# A nanobody against Bacillota acyl carrier protein

The target was acyl carrier protein from Bacillota.

Target sequence: MMSRKEIMDKIQDIFRNNFDDDTLIITESTSAQDIEDWDSFEQMRLIVAMEHEFKIKLDIRAVAALKDVGDMSRLIEKKLSIAQ

Starting nanobody (VHH), numbered sequentially along the chain: QVQLQESGGGSVQPGGSLTLSCAASGYPLSDLNMGWFRQAPGKENEGVAAISASDDLTTYADSVKGRFTISRDNAKDTVYLRMNSLKPEDTAIYYCASLVMGKRFLLPFAYWGQGTQVTVSS

Here is the predicted structure of the unmutated complex.
């Protein structure tokens, strides 16, 4: 079972790769307001990258209700527990 | 408000091809990030492909990469999903959507079409 910290570390790597910025710091409170280039297309790229990394399927309505990366990490954690 | 109408669905055998169309009206397609989504009974509404407004950049779900192609024709206000090498797992209702960000982290307000059925069966 992947820990919350391991999930957050992978999310940081995903964001750094997606935005081509190895210095980017992602916290549980990070939201689209914190990253200038984070628009709706980049959001879809991030969703696809997370599905690939964690081998899960994310319901787009559930993702749309999220407030920050912390909520995303909890959704991923929940999906990983169900997939077992 | 943008209005979207999907077409081109149908039944095909495994290995077959279909091209879905999404006609947009009420707003310039060239200003919209667009996506295709699908939902089979009892399954999540999952993203299939997306295309950016400004750069025509694309992204695809792993399950369709290499088989599906999203494209747009702004002169016709139409987005396409060309689907090759179709599998039974691709059976679903397919929706096109315009993608916008809400005020919060991840609230894309999407304007959705009514969907078009794709059925892949032998």

All structures and binding effects described here were predicted by computation, and none was measured.

## CDR2 and CDR3 around target S40 and F41

Step 1, T59I/L99K, made the modelled interaction far weaker than that of the starting design, which remained the baseline. Binder T59 had rested against target F41, M44 and R45, and the backbone of binder L99 had hydrogen-bonded to target S40. The variant could not be placed reliably, so the loss could not be traced to either substitution.

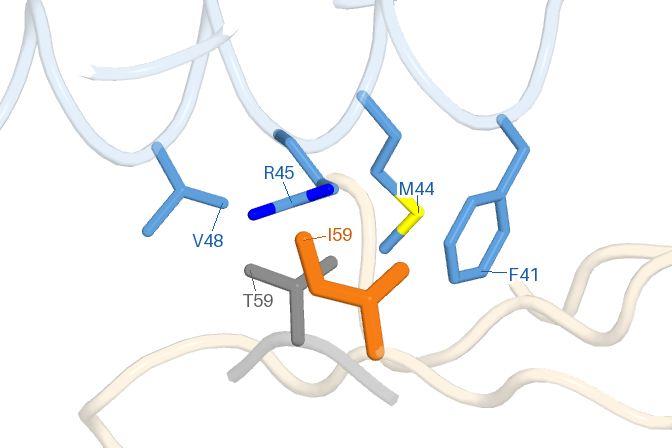
T59I, with the old side chain in gray, the new one in orange, and target F41, M44, R45 and V48 in blue. These views use one predicted model apiece and draw its polar contacts as dashes; some don't hold up in repeat predictions, and the text doesn't count them.

In step 2, L57V/F105I was inferior by the score. Valine preserved the contact with target F41, but isoleucine held none of those that binder F105 had made with target S31, W38 and L66 through V69. The backbone hydrogen bond from binder K103 to target Q33 also disappeared, suggesting a wider shift in CDR3.

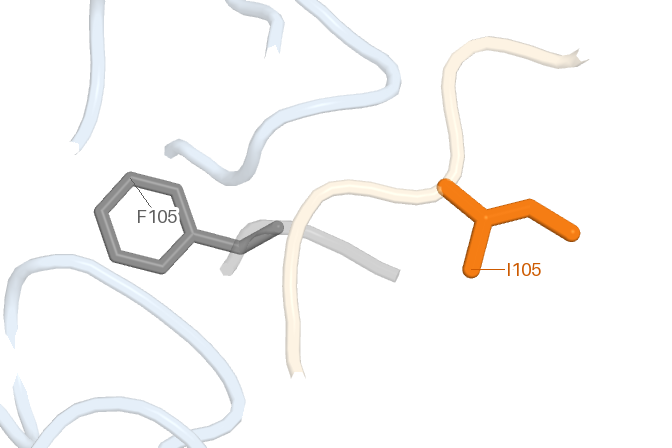
F105I, with the old binder laid onto the new pose and no target residue near enough to draw.

L99F/L107Y, step 3, weakened the modelled interaction. Binder F99 lay against target S40 and M44 without the earlier backbone hydrogen bond, and binder Y107 only grazed target A64, where leucine had packed. The two rings may have displaced the loop, since binder M101, K103 and L106 lost contacts too.

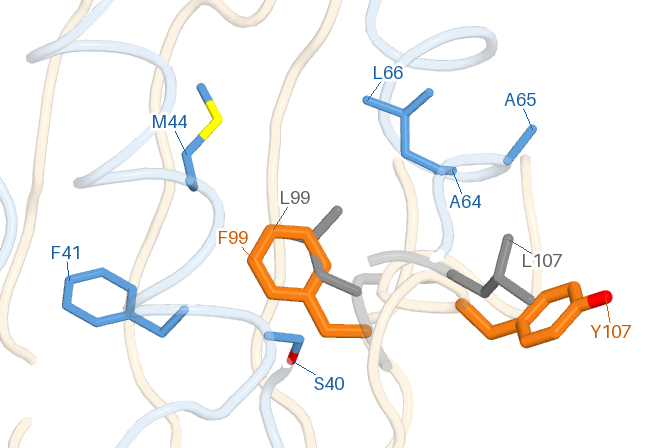
L107Y and L99F, shown with target S40, F41, M44 and A64.

Step 4 combined N33G/S52D/R104M and was far inferior by the score. Binder N33, in CDR1, had hydrogen-bonded to target S40 and joined binder S52 against target F41, while binder R104 had been peripheral. No dependable pose emerged. Removing the amide, or placing a carboxylate near target D39, could have contributed.

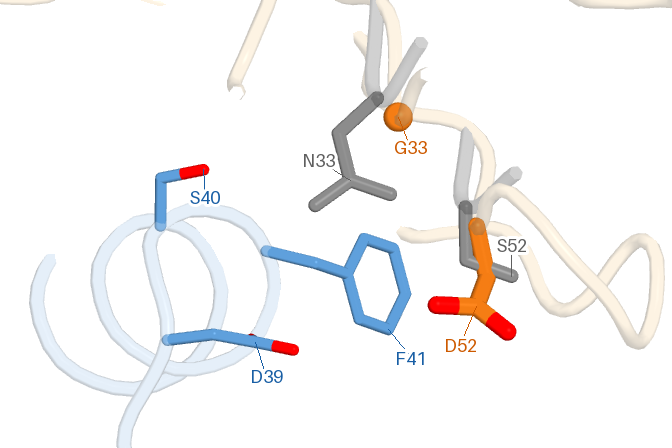
N33G and S52D beside target D39, S40 and F41.

The modelled interaction got weaker with L99F/L107F/P108Q in step 5. This time binder F99 kept the backbone bond to target S40, and binder F107 reached target Q43 and M44, while the glutamine found no stable partner. Losses elsewhere may have outweighed the new packing, including binder N33 against target F41 and the bond from binder K103 to target Q33.

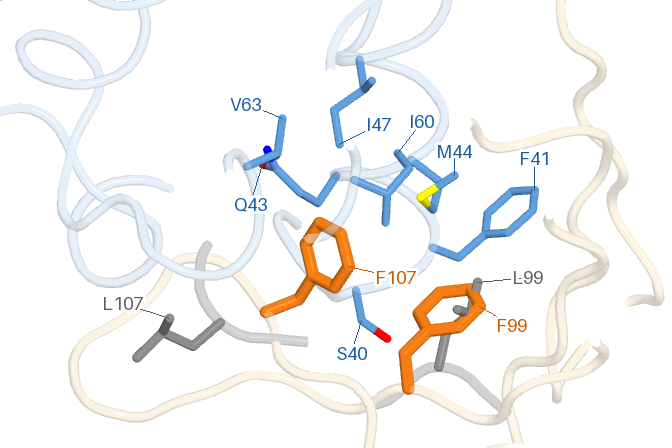
L107F and L99F among target S40, F41, Q43, M44 and V63.

Step 6, L57F/T58Y/M101F, was far inferior by the score. Binder L57 had leaned on target F41, which binder T58 only brushed, and binder M101 had covered target D39 and S40. Three added rings might have crowded this surface, although the pose was too uncertain to show it.

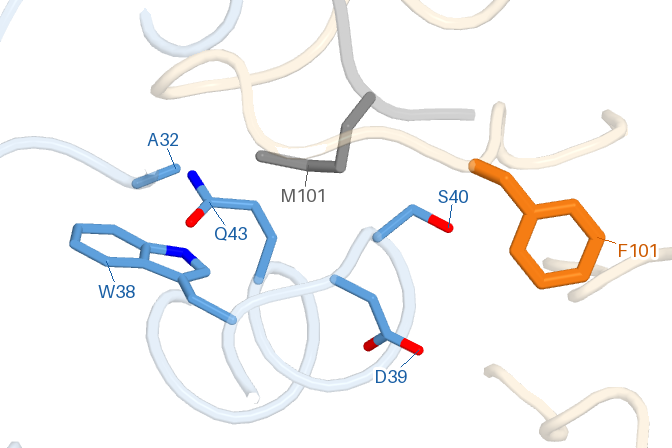
M101F, with the variant laid onto the earlier design's pose, near target W38, D39, S40 and Q43.

With A50G/V100P/L107I, step 7 gave a weaker modelled interaction. Glycine removed the methyl group that had met target F41 and M44, and isoleucine made no lasting contact. Binder P100 gained a backbone hydrogen bond to target S40, apparently too little to compensate.

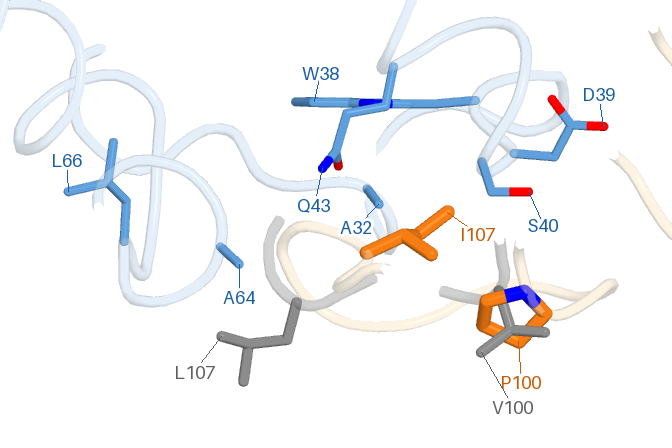
L107I and V100P, shown with target W38, D39, S40, Q43 and A64.

## The CDR3 tip and the rim of target F41

Step 8, F105Y/L107Q/P108S, left the modelled interaction essentially unchanged, and the baseline was retained. Tyrosine gave up the broad packing of binder F105, while the glutamine and serine merely skimmed target A64. The contacts did not explain this tolerance, which suggested that the F105 patch mattered less than its size implied.

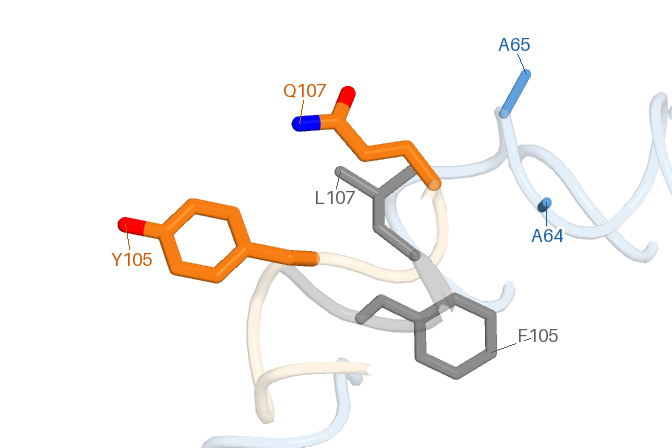
F105Y and L107Q near target A64 and A65, with the old binder laid onto the new pose.

A50G/S52T in step 9 proved far inferior by the score. Both original residues had touched target F41, and the alanine had also met target M44. The variant had no well-defined placement. Removing one methyl group and adding another nearby may have spoiled a close fit around the target's ring.

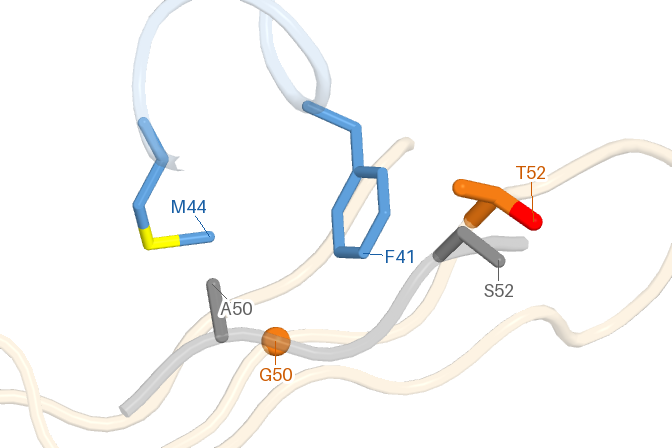
A50G and S52T beside target F41 and M44.

In step 10, F105P/A110Y weakened the modelled interaction. Proline replaced the phenylalanine's packing with a glancing contact at target A32, and binder K103 lost its bond to target Q33. Binder Y110 newly reached target A64, but proline's constrained backbone may have cost the loop more than this returned.

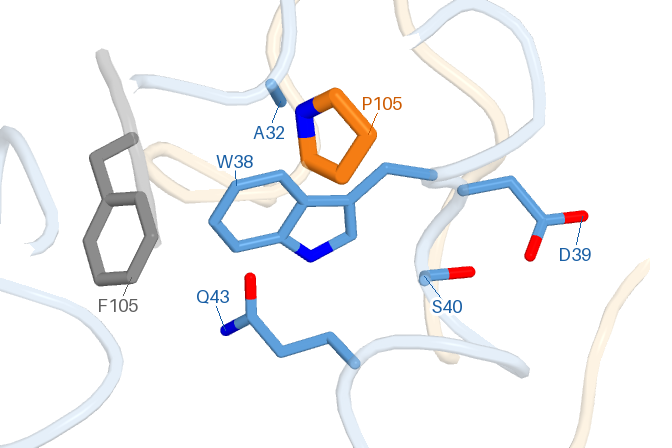
F105P near target A32, W38 and D39, with the old binder laid onto the new pose.

Step 11, N33Q/S52Y, made the modelled interaction far weaker. It enlarged two compact residues that had bordered target F41, one of them hydrogen-bonded to target S40, and yielded no trustworthy pose. Together with steps 4 and 9, this suggested a site sensitive to exact shape and polarity, though no substitution there was tested alone.

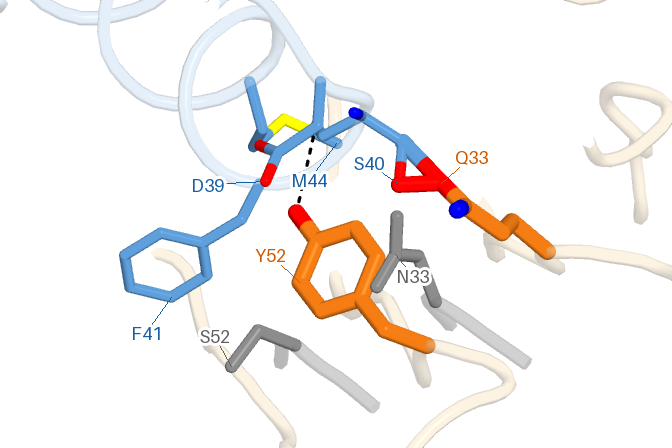
N33Q and S52Y, shown with target D39, S40, F41 and M44.

L99I/F105L was inferior by the score in step 12. Binder L105 retained much of the old patch, including target W38 and K67 through V69. Binder I99 touched target S40 but lost the hydrogen bond, perhaps because branching close to the backbone altered its geometry.

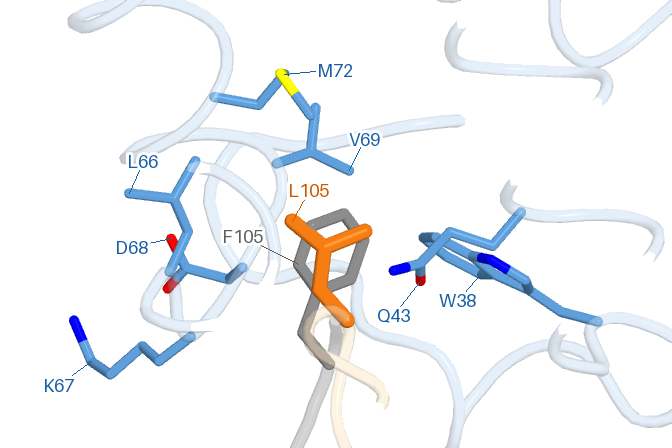
F105L among target W38, L66, K67, D68 and V69.

Step 13 introduced L57Y/F105N, and the modelled interaction became far weaker. A larger ring replaced the leucine on target F41, and a small amide replaced the phenylalanine on target W38 and its neighbors. Without a reliable pose, the cause remained open.

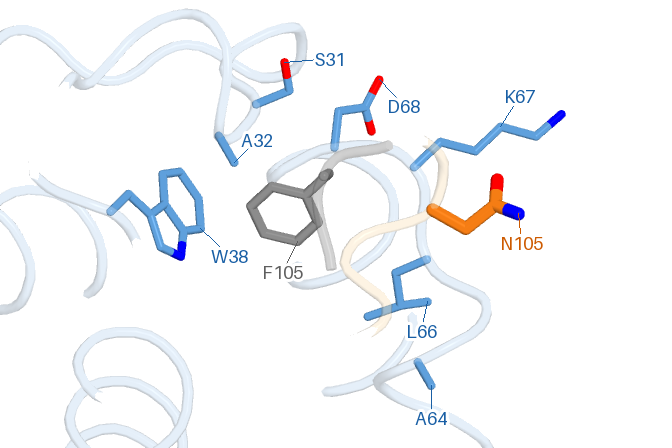
F105N, with the variant laid onto the earlier design's pose, near target S31, W38, L66, K67 and D68.

## The target helices bearing M44 and A64

In step 14, L107I/P108G was superior by the score and became the baseline. Where leucine had met only target A64, binder I107 also reached target Q43, M44 and V63, bridging two helices. Glycine made no stable contact, binder F109 gained target A64, and binder F105 shed part of its patch. The same isoleucine had found no partner in step 7, so removing the proline may have freed the loop to seat it.

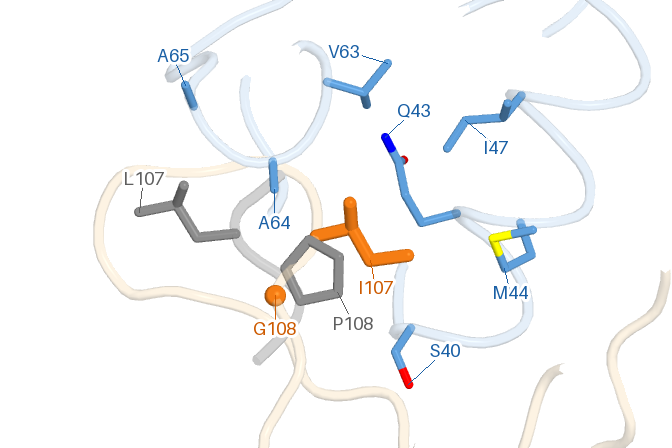
L107I and P108G among target Q43, M44, V63 and A64.

Step 15, L57I/T59E, was far inferior to this new baseline by the score. Isoleucine stayed on target F41, while glutamate exchanged target M44 for V48 and formed a salt bridge with target R45. These contacts did not account for so large a loss. One possibility was the cost of partly burying a carboxylate beside nonpolar residues.

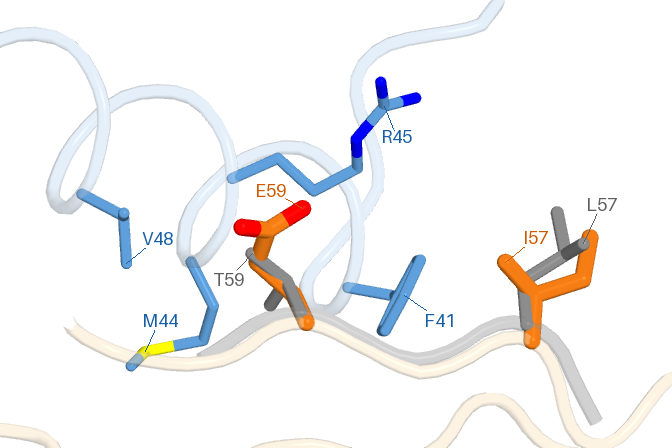
T59E and L57I beside target F41, M44, R45 and V48.

L57R/G108L strengthened the modelled interaction in step 16, and both substitutions were carried forward. Binder R57 kept the packing on target F41 and added a salt bridge to target E42, despite the nearby positive charge of target R45. Arginine's aliphatic stem and charged tip plausibly suited a ring next to an acid. Binder L108 had no consistent contact but may have reshaped CDR3: binder R104 gained a backbone hydrogen bond with target A32, while binder I107 and F109 left target A64.

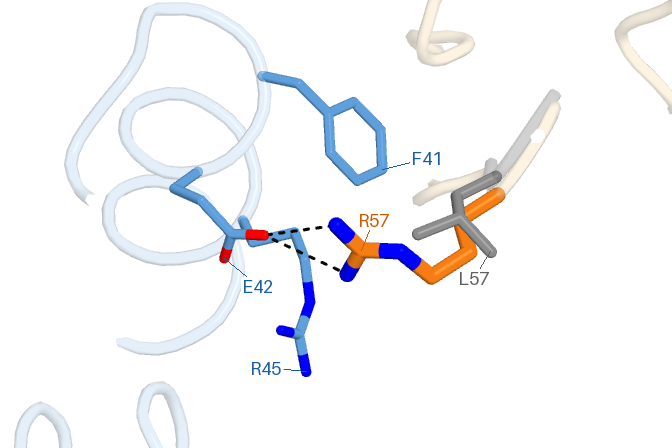
L57R, shown with target F41, E42 and R45.

## Binder position 50 and CDR3 near target A32

Step 17, A50Y/M101L, was inferior by the score. Tyrosine met target F41 and M44 as alanine had, and leucine added target A32 and W38 to the methionine's contacts. However, binder F37 and T59 both lost target M44, and binder R104 lost its backbone bond. Broader local packing seemed to come at the expense of other contacts.

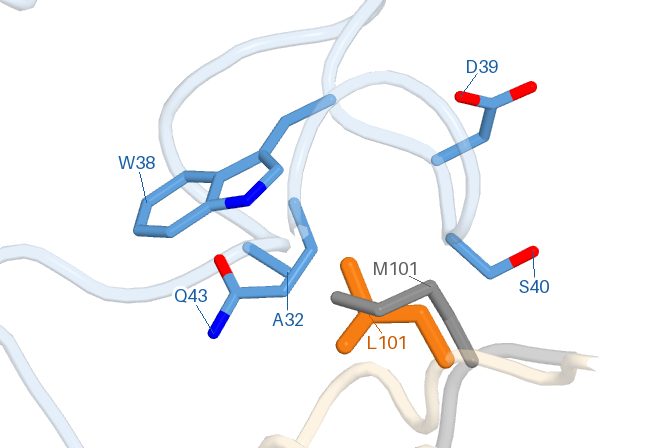
M101L among target A32, W38, D39, S40 and Q43.

With A50Y/L106Y/I107T in step 18, the modelled interaction got stronger, and the variant became the baseline. Binder Y50 now spanned target F41, M44 and V48. Binder position 106 moved from target A64, A65 and L66 to A32 and Q33, and position 107 from target Q43 and M44 to K67. Binder L108 settled on target S40, and binder N33 added a hydrogen bond to target D39. The losses of step 17 recurred, so the rearranged loop and the tyrosine's longer reach may together have offset them.

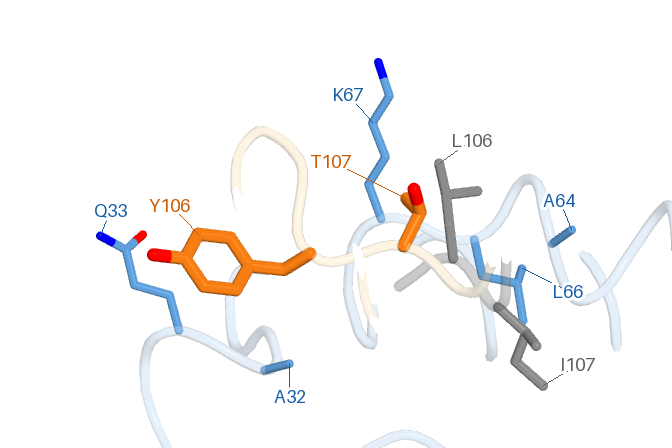
L106Y and I107T near target A32, Q33, A64, L66 and K67, with the old binder laid onto the new pose.

## CDR2 beside target E42 and R45

Step 19, R57Y/T59Y, was far inferior by the score. It removed the arginine that had paired with target E42 and the compact threonine that had fitted against target F41 and R45. No credible placement was found, leaving lost charge pairing and crowding as possible explanations.

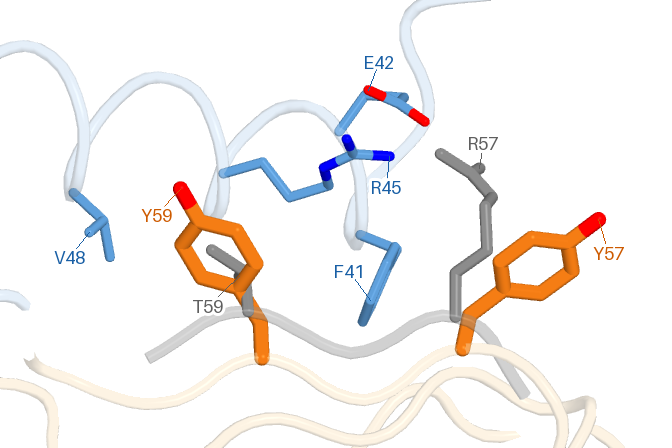
T59Y and R57Y beside target F41, E42, R45 and V48.

## The interface as a whole

The best design came from step 18. It carried A50Y/L57R/L106Y/L107T/P108L relative to the start, was far superior to it by the score, and had a confidently predicted interface.

Final sequence: QVQLQESGGGSVQPGGSLTLSCAASGYPLSDLNMGWFRQAPGKENEGVAYISASDDRTTYADSVKGRFTISRDNAKDTVYLRMNSLKPEDTAIYYCASLVMGKRFYTLFAYWGQGTQVTVSS

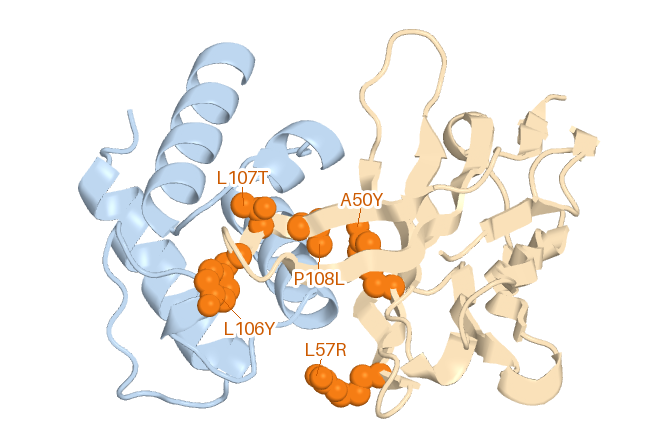
The whole final complex, with the target in pale blue, the binder in pale orange and the side chains that differ from the start as orange spheres.

The predictions favored a close-fitting rim around target F41. On the binder, this meant a short hydrogen-bonding amide at 33, compact serine and threonine at 52 and 59, and an arginine at 57 that also reached target E42. Tyrosine at 50 extended the nonpolar contact, but was favored only in the company of L106Y/I107T.

In CDR3, the preferred arrangement kept binder L99 with its backbone bond to target S40, and flexible binder M101 across target D39, S40 and Q43. Binder positions 106 to 108 appeared to act as a unit, best filled by an aromatic tyrosine, a small polar threonine and an aliphatic leucine. Extensive packing by binder F105 was not required.

The framework, never varied, supplied the rest. Binder F37 and W112 provided aromatic packing on target I60, binder N45 made backbone hydrogen bonds with target D59 and I60, and acidic binder E44, E46 and D62 met target K79, K57 and H52, respectively.

The predictions disfavored every variant that replaced binder N33, S52, T59 or L99, put glycine at 50, or put an aromatic ring at 57. Those substitutions always came with others, so individual blame remained uncertain, but every large predicted loss involved a residue that had packed against target F41.